# An antibody Fv against a Patulibacter tautomerase-domain protein

The target was a 4-oxalocrotonate tautomerase domain-containing protein from Patulibacter.

Target sequence, possibly a single domain: MPILHVRALPTHDPTDVRSVVEGLCEDVAAATGIALAEISVTWTWLAAGHYATGGTAGAAQAEDEHPILVDVLVADRHPQERIERLLLAVADGLGRRTEVTRENVVVTAVPVRSGHVLGRGRIERW

Starting Fv, with each chain numbered sequentially: VH: DVQLKQSGPGLVQPSQSLSITCTVSGFSLTSYRVHWVRQSPGKGLEWLGVIYASGSTKYNAAFISRLTISKDNSKSQVFFKMNSLQANDTGIYYCGRGGPPVDFAYWGQGTSVTVSS VL: DIQMTQTTSSLSASLGDRVTISCRASQDISYFLNWYQQKPDGTVKLLIYYADDLQSGVPSRFSGSGSGTDYSLTISNLEQEDIATYFCQQRYGSPRTFGGGTKLEIK

The two are predicted to dock like this:
């Protein structure tokens, strides 16, 4: 952990998702010092019309509308300053690799309590 | 090898239309967007518009009333047409391949356009 | 429109020098800043995108820096082939806009 879930509308050009998710892993590791092997990123395309903000559904990913949504599952042992660096690194990492502005990303930290993760057959504690 | 080769007339009469064809190779127009920019002595580089891989377009508001960008994916050609040219439209017109996060990763050779008085 | 200003229009330097070219935006552009090189024959190529990311195939003597409204292109160990005009461009807003250019000459 952390585990990043990215959700975005279809882009006007094809996105090299592999390059983006690999880059986000590296960006989070560099910003936080968390080991690269512990970071996961998933990418989900939302169908056109399946994402509304302010009552308006979007058909395609705009640079400044319908923010890319990122949920970050993260152990609750991290100091606040590390969490903030993580969130900023995700928004910046998307801004440098996609067509959205870094302000058109919403990143949410979801803290996970010790003992609430099963990984590699073990309950993880911290 | 990514290339954008531009064709079209270099001399245009006032109030006539300018047409430039940007023929691309080394990439597919279904995968990358193409931007247009011009360079003039008085105004430097001005962004004109873009056609996305999807075929959607976006134009600089200053040119939207007289500019059309279109393409033929199967011929690897992007078409630029601007109506009602005047002397201050004289300059060098470029097409360029973009794609997130860049607008002009590769540039065409340019088309010099002179609007005779 | 976002105005891009390159206050130095012309610059002379010696082979092997380090030079820095500045670019200022009229508002915060959040690293959405590209650098282009236009050779004397009119050919143009991308050097730097997202303020500091080096384009594939561009020599490592080129680097970008900056944030907010102030950005720079640095060229270390100048070579003869670096004779060109250098332009910044913002992609934060519409329309895209360019700086006026900085012409680099080797003395």
């Amino acid at each position: 952990m952390p585990i990043l879930h990215v959700r975005a509308l279809p882009t006007h050009d094809p996105t090299d998702v592999r390059s983006v998710v690999e880059g986000l892993c590296e960006d989070v590791a560099a910003a936080t010092g968390i080991a690269l092997a512990e970071i996961s990123v998933t990418w989900t395309w939302l169908a056109a019309g399946h994402y509304a903000t302010g009552g308006t559904a979007g058909a395609a990913q705009a640079e400044d509308e319908h923010p890319i949504l990122v949920d970050v599952l993260v152990a609750d042992r991290h100091p606040q300053e590390r969490i903030e660096r993580l969130l900023l690194a995700v928004a910046d990492g998307l801004g440098r690799r996609t067509e959205v502005t870094r302000e058109n990303v919403v990143v949410t930290a979801v803290p996970v309590r010790s003992g609430h993760v099963l990984g590699r057959g073990r309950i993880e504690r911290w | 090898d990514v290339q954008l080769k531009q064709s079209g007339p270099g001399l245009v009469q006032p109030s006539q239309s300018l047409s430039i064809t940007c023929t691309v190779s080394g990439f597919s127009l279904t995968s990358y967007r193409v931007h247009w920019v011009r360079q003039s002595p008085g105004k430097g580089l001005e962004w004109l518009g873009v056609i996305y891989a999807s075929g959607s377009t976006k134009y600089n508001a200053a040119f939207i009333s007289r500019l059309t960008i279109s393409k033929d994916n199967s011929k690897s050609q992007v078409f630029f047409k601007m109506n009602s040219l005047q002397a201050n439209d004289t300059g060098i017109y470029y097409c360029g391949r973009g794609g997130p996060p860049v607008d002009f990763a590769y540039w065409g050779q340019g088309t010099s356009v002179t609007v005779s008085s | 429109d976002i105005q891009m200003t390159q206050t130095t229009s012309s610059l002379s330097a010696s082979l092997g020098d380090r030079v820095t070219i500045s670019c200022r935006a009229s508002q915060d552009i959040s690293y959405f800043l590209n650098w282009y090189q236009q050779k004397p024959d009119g050919t143009v190529k991308l050097l730097i995108y997202y303020a500091d990311d080096l384009q594939s195939g561009v020599p490592s003597r080129f680097s970008g820096s900056g944030s907010g409204t102030d950005y720079s292109l640095t060229i270390s160990n100048l070579e003869q082939e670096d004779i060109a005009t250098y332009f910044c461009q913002q992609r934060y807003g519409s329309p895209r806009t360019f700086g006026g250019g900085t012409k680099l000459e080797i003395k």

Every structure and binding outcome here came from computation rather than experiment.

## The contacts around target His12, Asp13 and Arg96

The first design swapped heavy Tyr52 to Leu and light Phe32 to Ser, and was predicted to bind far worse than the start. Tyr52 had rested against target His12, and Phe32 against target Gly95 and Thr101. Without these rings no reliable pose emerged, so neither swap could be blamed individually.

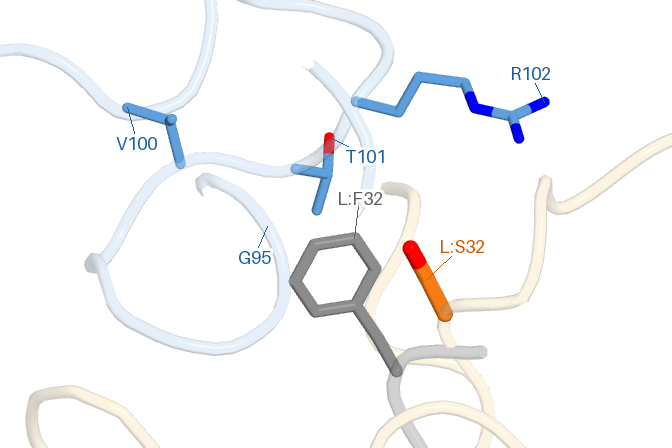
Light Phe32 to Ser near target Gly95, Thr101 and Arg102, with the old side chain gray, the new one orange and the target blue. Here and below, any dashes link polar atoms that lie close in one sampled model; only those that persist from model to model count as bonds in the text.

Heavy Arg33 to Leu with light Tyr31 to Ala seemed, in the model, to hurt binding badly. Arg33, in CDR-H1, had formed salt bridges with target Asp13 and Glu99. Leucine still touched Asp13 but offered no charge to either acid, while alanine gave up the tyrosine's contact with target Arg102.

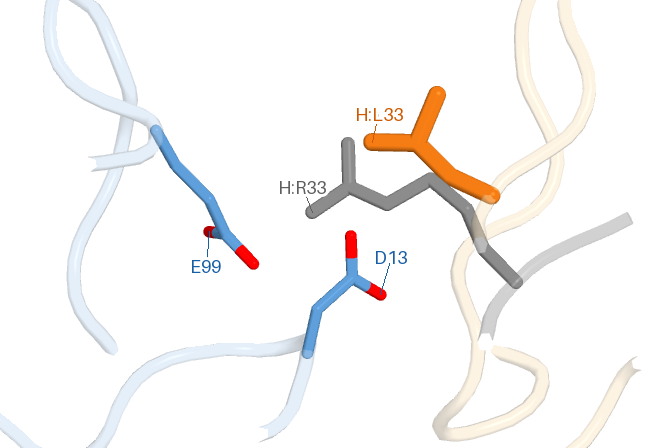
Heavy Arg33 to Leu beside target Asp13 and Glu99.

Swapping heavy Ser31 to Ile, heavy Tyr52 to Asn and light Ser30 to His appeared to leave the Fv far worse at binding, with no dependable pose. Ser31 had only grazed the target, whereas Ser30 had hydrogen-bonded to target Glu103. As in the first design, the ring against target His12 was gone, which made Tyr52 a suspect.

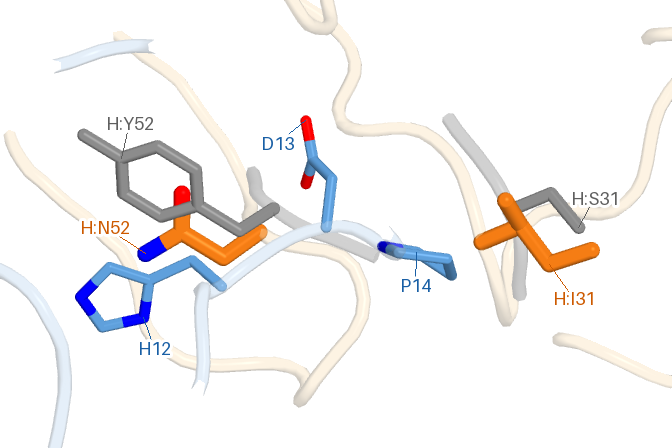
Heavy Tyr52 to Asn and Ser31 to Ile, laid onto the earlier pose, near target His12, Asp13 and Pro14.

Introducing heavy Arg33 to Gln, light Ser30 to Thr and light Tyr50 to Arg lowered predicted binding. Glutamine hydrogen-bonded to target Asp13 but could not replace the salt bridges. Tyr50 had hydrogen-bonded to target Asp92 and lain against Gly95 and Arg96; its replacement put a positive charge beside that arginine, probably an unfavorable pairing. The pose shifted, Thr30 bonded to target Asp92 instead of Glu103, and light Asp53 lost its salt bridge to target Arg96.

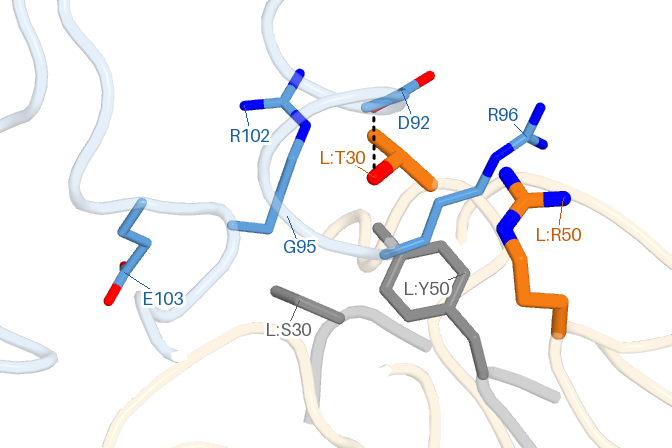
Light Tyr50 to Arg and Ser30 to Thr near target Asp92, Arg96 and Glu103.

## CDR-H3, CDR-L3 and their neighbors

With heavy Ser56 to Val, heavy Gly99 to Gln, light Tyr92 to Phe and light Gly93 to Ser, recognition of the target was expected to improve. Valine settled against target His12, which serine had only brushed, and Phe92 kept the contact with target Thr101 while adding Glu103. Gln99 and Ser93 made no lasting contact. The extra packing may explain the gain, and all four swaps were carried into the best design so far.

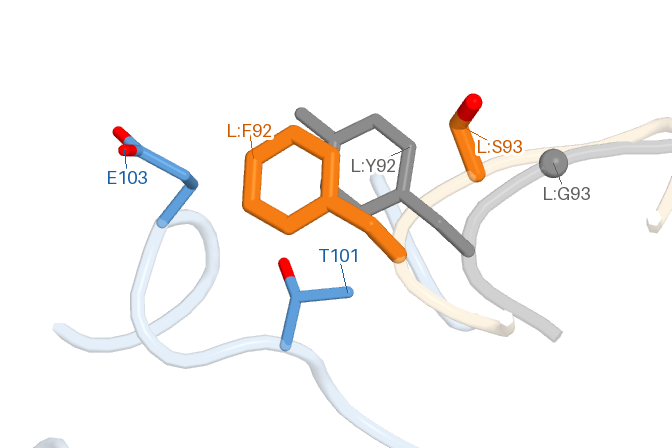
Light Tyr92 to Phe and Gly93 to Ser near target Thr101 and Glu103.

Heavy Gly98 to Ala together with light Pro95 to Gln brought a gain in modelled binding. Neither position held the target before or after, so the effect was presumably indirect, perhaps through loop shape. Heavy Arg33 gained a backbone hydrogen bond with target Asp13, heavy Pro100 moved from target Glu99 to Arg97, and light Ser30 bonded to target Asp92, while light Phe32 left Thr101. This became the best design so far.

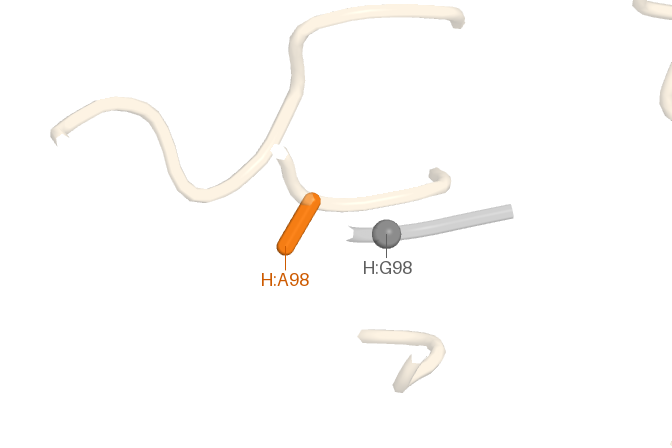
Heavy Gly98 to Ala, with no target residue near enough to draw.

The design with heavy Pro100 to His, heavy Pro101 to Asn and light Phe92 to Val merited a look, because it hardly moved predicted binding. Histidine kept the contact with target Arg97 but not Thr98. Asparagine stayed against target Arg96 and added hydrogen bonds to the backbone of Gly95 and Thr98. Valine lost the backbone bonds Phe92 had by then made with target Arg102 and Glu103. Gains and losses may have cancelled, and the swaps were not kept.

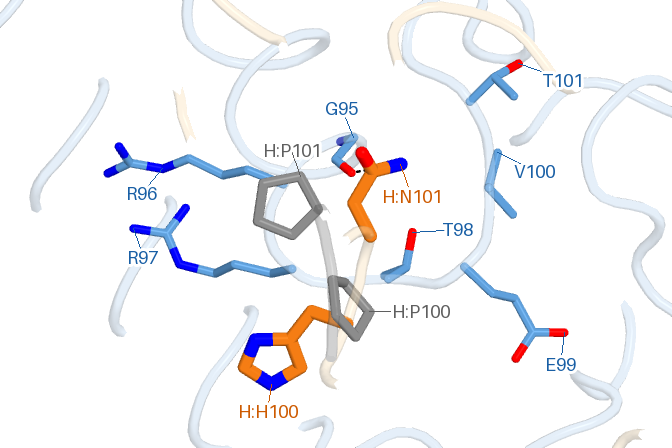
Heavy Pro101 to Asn and Pro100 to His along target Gly95 to Thr101.

Heavy Thr30 to Val, heavy Tyr32 to Gln, light Ser30 to Asp and light Ser94 to Thr seemed to hurt computed binding severely. Both heavy positions remained at the fringe of the interface. Asp30 traded a hydrogen bond to target Asp92 for a salt bridge to Arg102, and Thr94 lost the serine's hold on target Asp64. Heavy Lys58 also lost its salt bridge to target Glu63, and backbone bonds from heavy Arg33 and light Phe92 disappeared. The new charge pair evidently did not compensate.

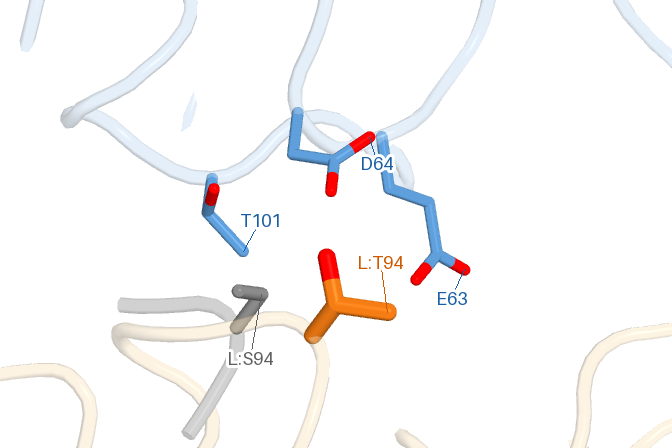
Light Ser94 to Thr near target Glu63, Asp64 and Thr101.

In the model, heavy Pro101 to Ile, light Phe32 to Ala and light Ser93 to Asp left the Fv worse at binding. Phe32 had by now spanned target Asp92, Gly95, Arg96 and Arg102, whereas alanine scarcely reached Thr101. Isoleucine only skimmed target Arg96, where proline had sat firmly, and Asp93 just grazed target Glu63. Lost packing was the likeliest cause.

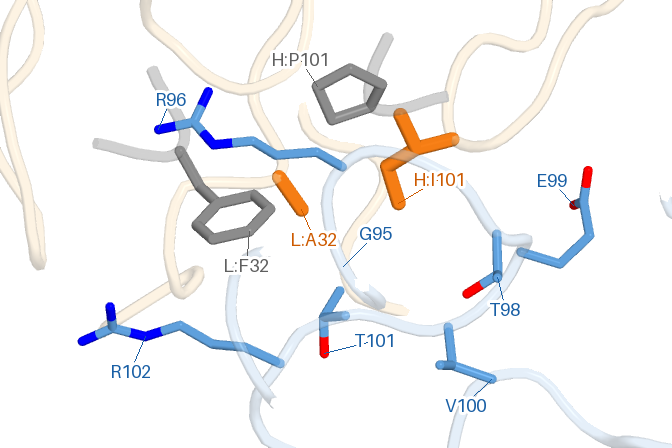
Heavy Pro101 to Ile and light Phe32 to Ala near target Gly95, Arg96 and Arg102.

## The edge at target His12, Glu63 and Asp64

Introducing heavy Ser54 to Gly and light Ser94 to Ala left predicted binding about where it was. Glycine lost the packing against target His12 but kept the bond between their backbones, which needs no side chain. Alanine still lay against target Glu63 and Asp64, without the hydrogen bond. Neither hydroxyl looked essential, and the best design so far stood.

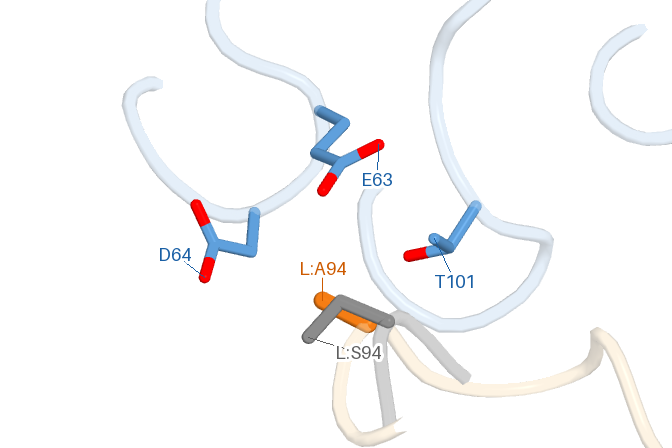
Light Ser94 to Ala near target Glu63 and Asp64.

Once heavy Lys58 was swapped to Ser, light Tyr31 to Lys and light Ser94 to Tyr, modelled recognition improved. Ser58 gave up the lysine's salt bridges to target Glu63 and Asp64, and position 31 had no stable contact either way. Tyr94 lay against both acids but lacked the serine's hydrogen bond. Its ring may have covered them better, though the contacts did not really explain the gain. All three swaps entered the best design so far.

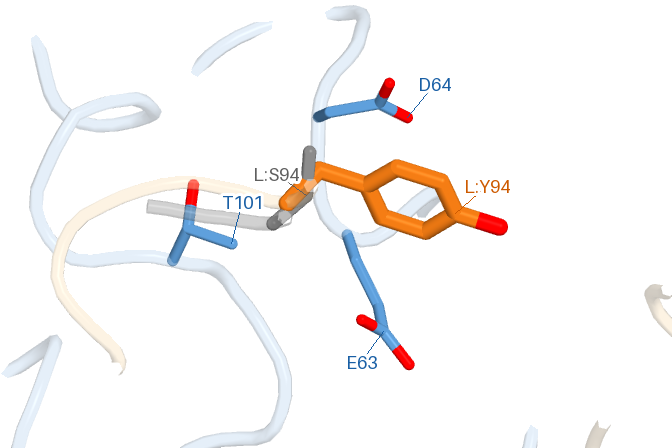
Light Ser94 to Tyr near target Glu63 and Asp64.

## The target stretch from Asp92 to Glu103 and its flanks

Heavy Pro100 to Arg, light Phe32 to Thr and light Asp53 to Gln produced a large loss in computed binding. Arginine retained the contacts with target Arg97 and Thr98 and reached the backbone of Pro14. However, Thr32 lost the ring's broad contact, Gln53 lost the salt bridge to target Arg96, and light Phe92 lost its backbone bonds. The light chain's weakened grip probably outweighed the new bond.

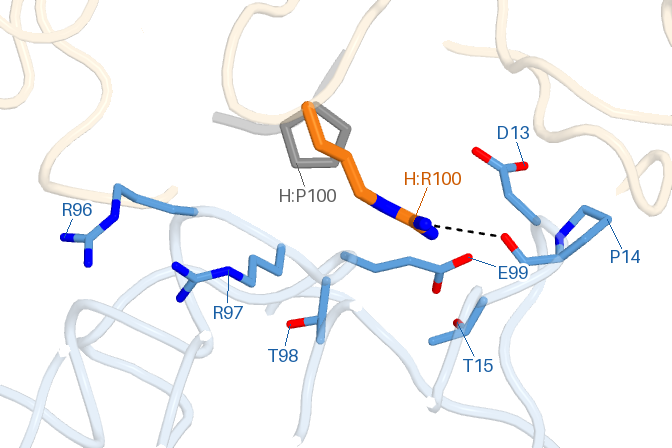
Heavy Pro100 to Arg near target Pro14, Arg97 and Thr98.

Heavy Thr30 to Asp, heavy Ser31 to Thr, heavy Pro100 to Ile and light Phe92 to Leu were notable for impairing predicted binding. The first two stayed peripheral, and isoleucine added target Glu99 to the proline's contacts. Leucine still lay against target Arg102 and Glu103, but its backbone bonding moved to Thr101. Since Val92 had lost the original bonds in a neutral design, that shift was an incomplete explanation.

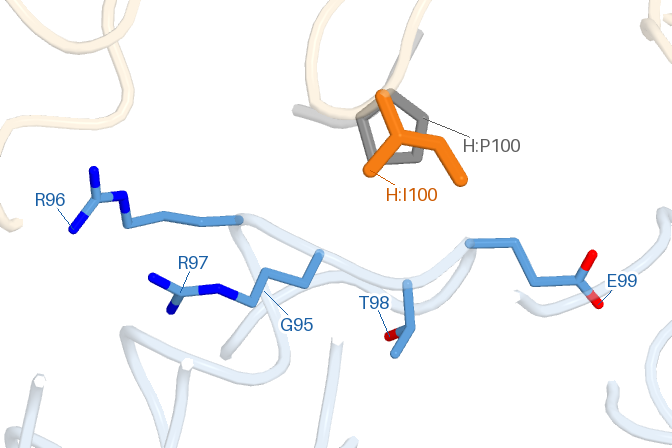
Heavy Pro100 to Ile near target Arg97, Thr98 and Glu99.

Heavy Tyr32 to Asn with light Phe32 to Tyr seemed to hurt modelled binding greatly. The new tyrosine hydrogen-bonded to target Asp92 and the backbone of Arg102, but it left Arg96, and light Phe92 lost its hold on Arg102. The added hydroxyl may have displaced the ring. Alternatively, heavy Tyr32 may have supported its own loop: it only brushed target Asp13, yet both designs replacing it fared badly.

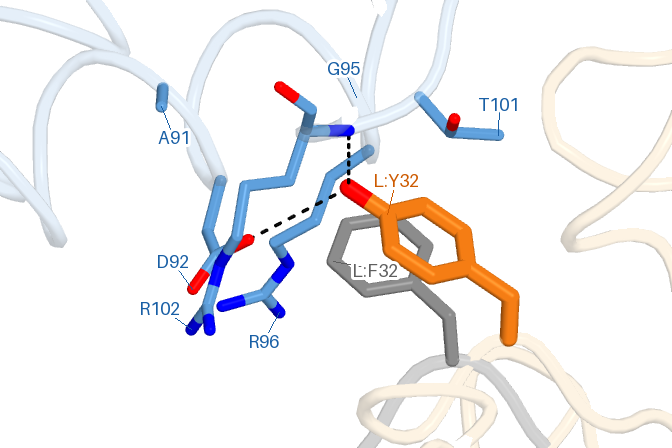
Light Phe32 to Tyr near target Asp92, Gly95, Arg96 and Arg102.

In the model, light Phe32 to Leu and light Tyr50 to Leu left the Fv much worse at binding. Leu50 preserved the contact with target Arg96, but Leu32 merely grazed Arg102, where light Phe92 also lost a backbone bond. Hydrophobicity alone apparently could not replace a flat ring at position 32, although Leu50 may have contributed.

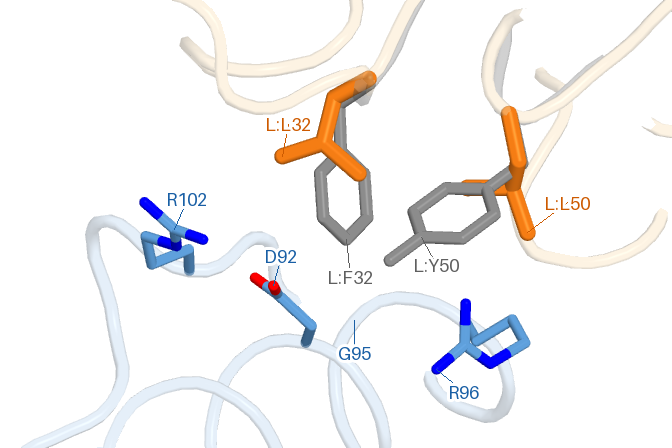
Light Phe32 to Leu and Tyr50 to Leu near target Asp92, Gly95, Arg96 and Arg102.

Introducing light Phe92 to Arg and light Tyr94 to Leu sharply lowered predicted binding. Arginine formed a salt bridge with target Glu103, but lost the packing on Arg102 and the backbone bonds to both. Leucine still contacted target Glu63 and Asp64. Any benefit from the charge pair seemed smaller than the cost of replacing these rings.

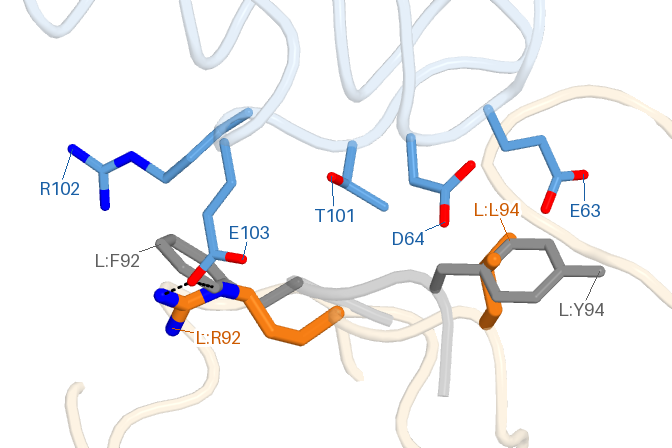
Light Phe92 to Arg and Tyr94 to Leu near target Glu63, Asp64, Arg102 and Glu103.

With heavy Ser31 to Thr, heavy Arg33 to Ile, light Ser30 to Ile and light Phe32 to Leu, computed recognition deteriorated steeply, and no trustworthy pose remained. The serines had been marginal contacts. Removing both the arginine at target Asp13 and the ring over target Gly95 was the more plausible cause.

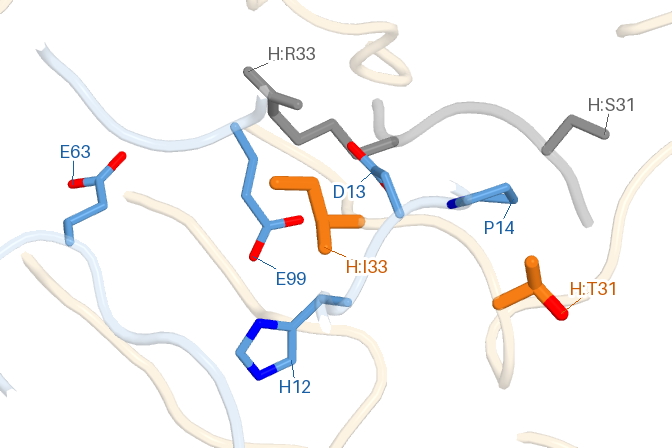
Heavy Arg33 to Ile and Ser31 to Thr near target His12, Asp13 and Glu99.

## What the target wants from a binder

The best design overall carried heavy Val56, Ser58, Ala98 and Gln99, and light Lys31, Phe92, Ser93, Tyr94 and Gln95. It had a confidently modelled interface and was predicted to bind far better than the start.

Final Fv: VH: DVQLKQSGPGLVQPSQSLSITCTVSGFSLTSYRVHWVRQSPGKGLEWLGVIYASGVTSYNAAFISRLTISKDNSKSQVFFKMNSLQANDTGIYYCGRAQPPVDFAYWGQGTSVTVSS VL: DIQMTQTTSSLSASLGDRVTISCRASQDISKFLNWYQQKPDGTVKLLIYYADDLQSGVPSRFSGSGSGTDYSLTISNLEQEDIATYFCQQRFSYQRTFGGGTKLEIK

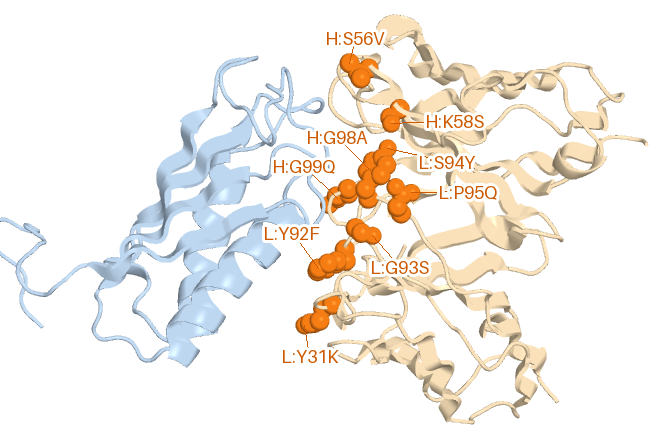
The final complex, with the target pale blue, the binder pale orange and side chains differing from the start as orange spheres.

Swaps always came in groups, so preferences at single positions remained inferences. On the heavy chain, the predictions favored Arg33 against target Asp13 and Glu99, and Tyr52 and Val56 against target His12. Backbone bonds from heavy 53 and 54 held the same loop, and position 54 tolerated glycine. Heavy Pro100 and Pro101 fitted target Arg96 to Thr98, although a design with His and Asn there did about as well.

On the light chain, they favored Phe32 across target Asp92, Gly95, Arg96 and Arg102, with Tyr50 and an acidic Asp53 at that Arg96. Phe92 suited target Arg102 and Glu103, while Tyr94 covered target Glu63 and Asp64, and light Arg91 and Arg96 paired with Glu63.

The predictions argued against replacing heavy Arg33, heavy Tyr52 or light Phe32, even with tyrosine in the last case, and against placing a positive charge beside target Arg96. New salt bridges did not rescue designs that gave up existing packing and backbone bonds.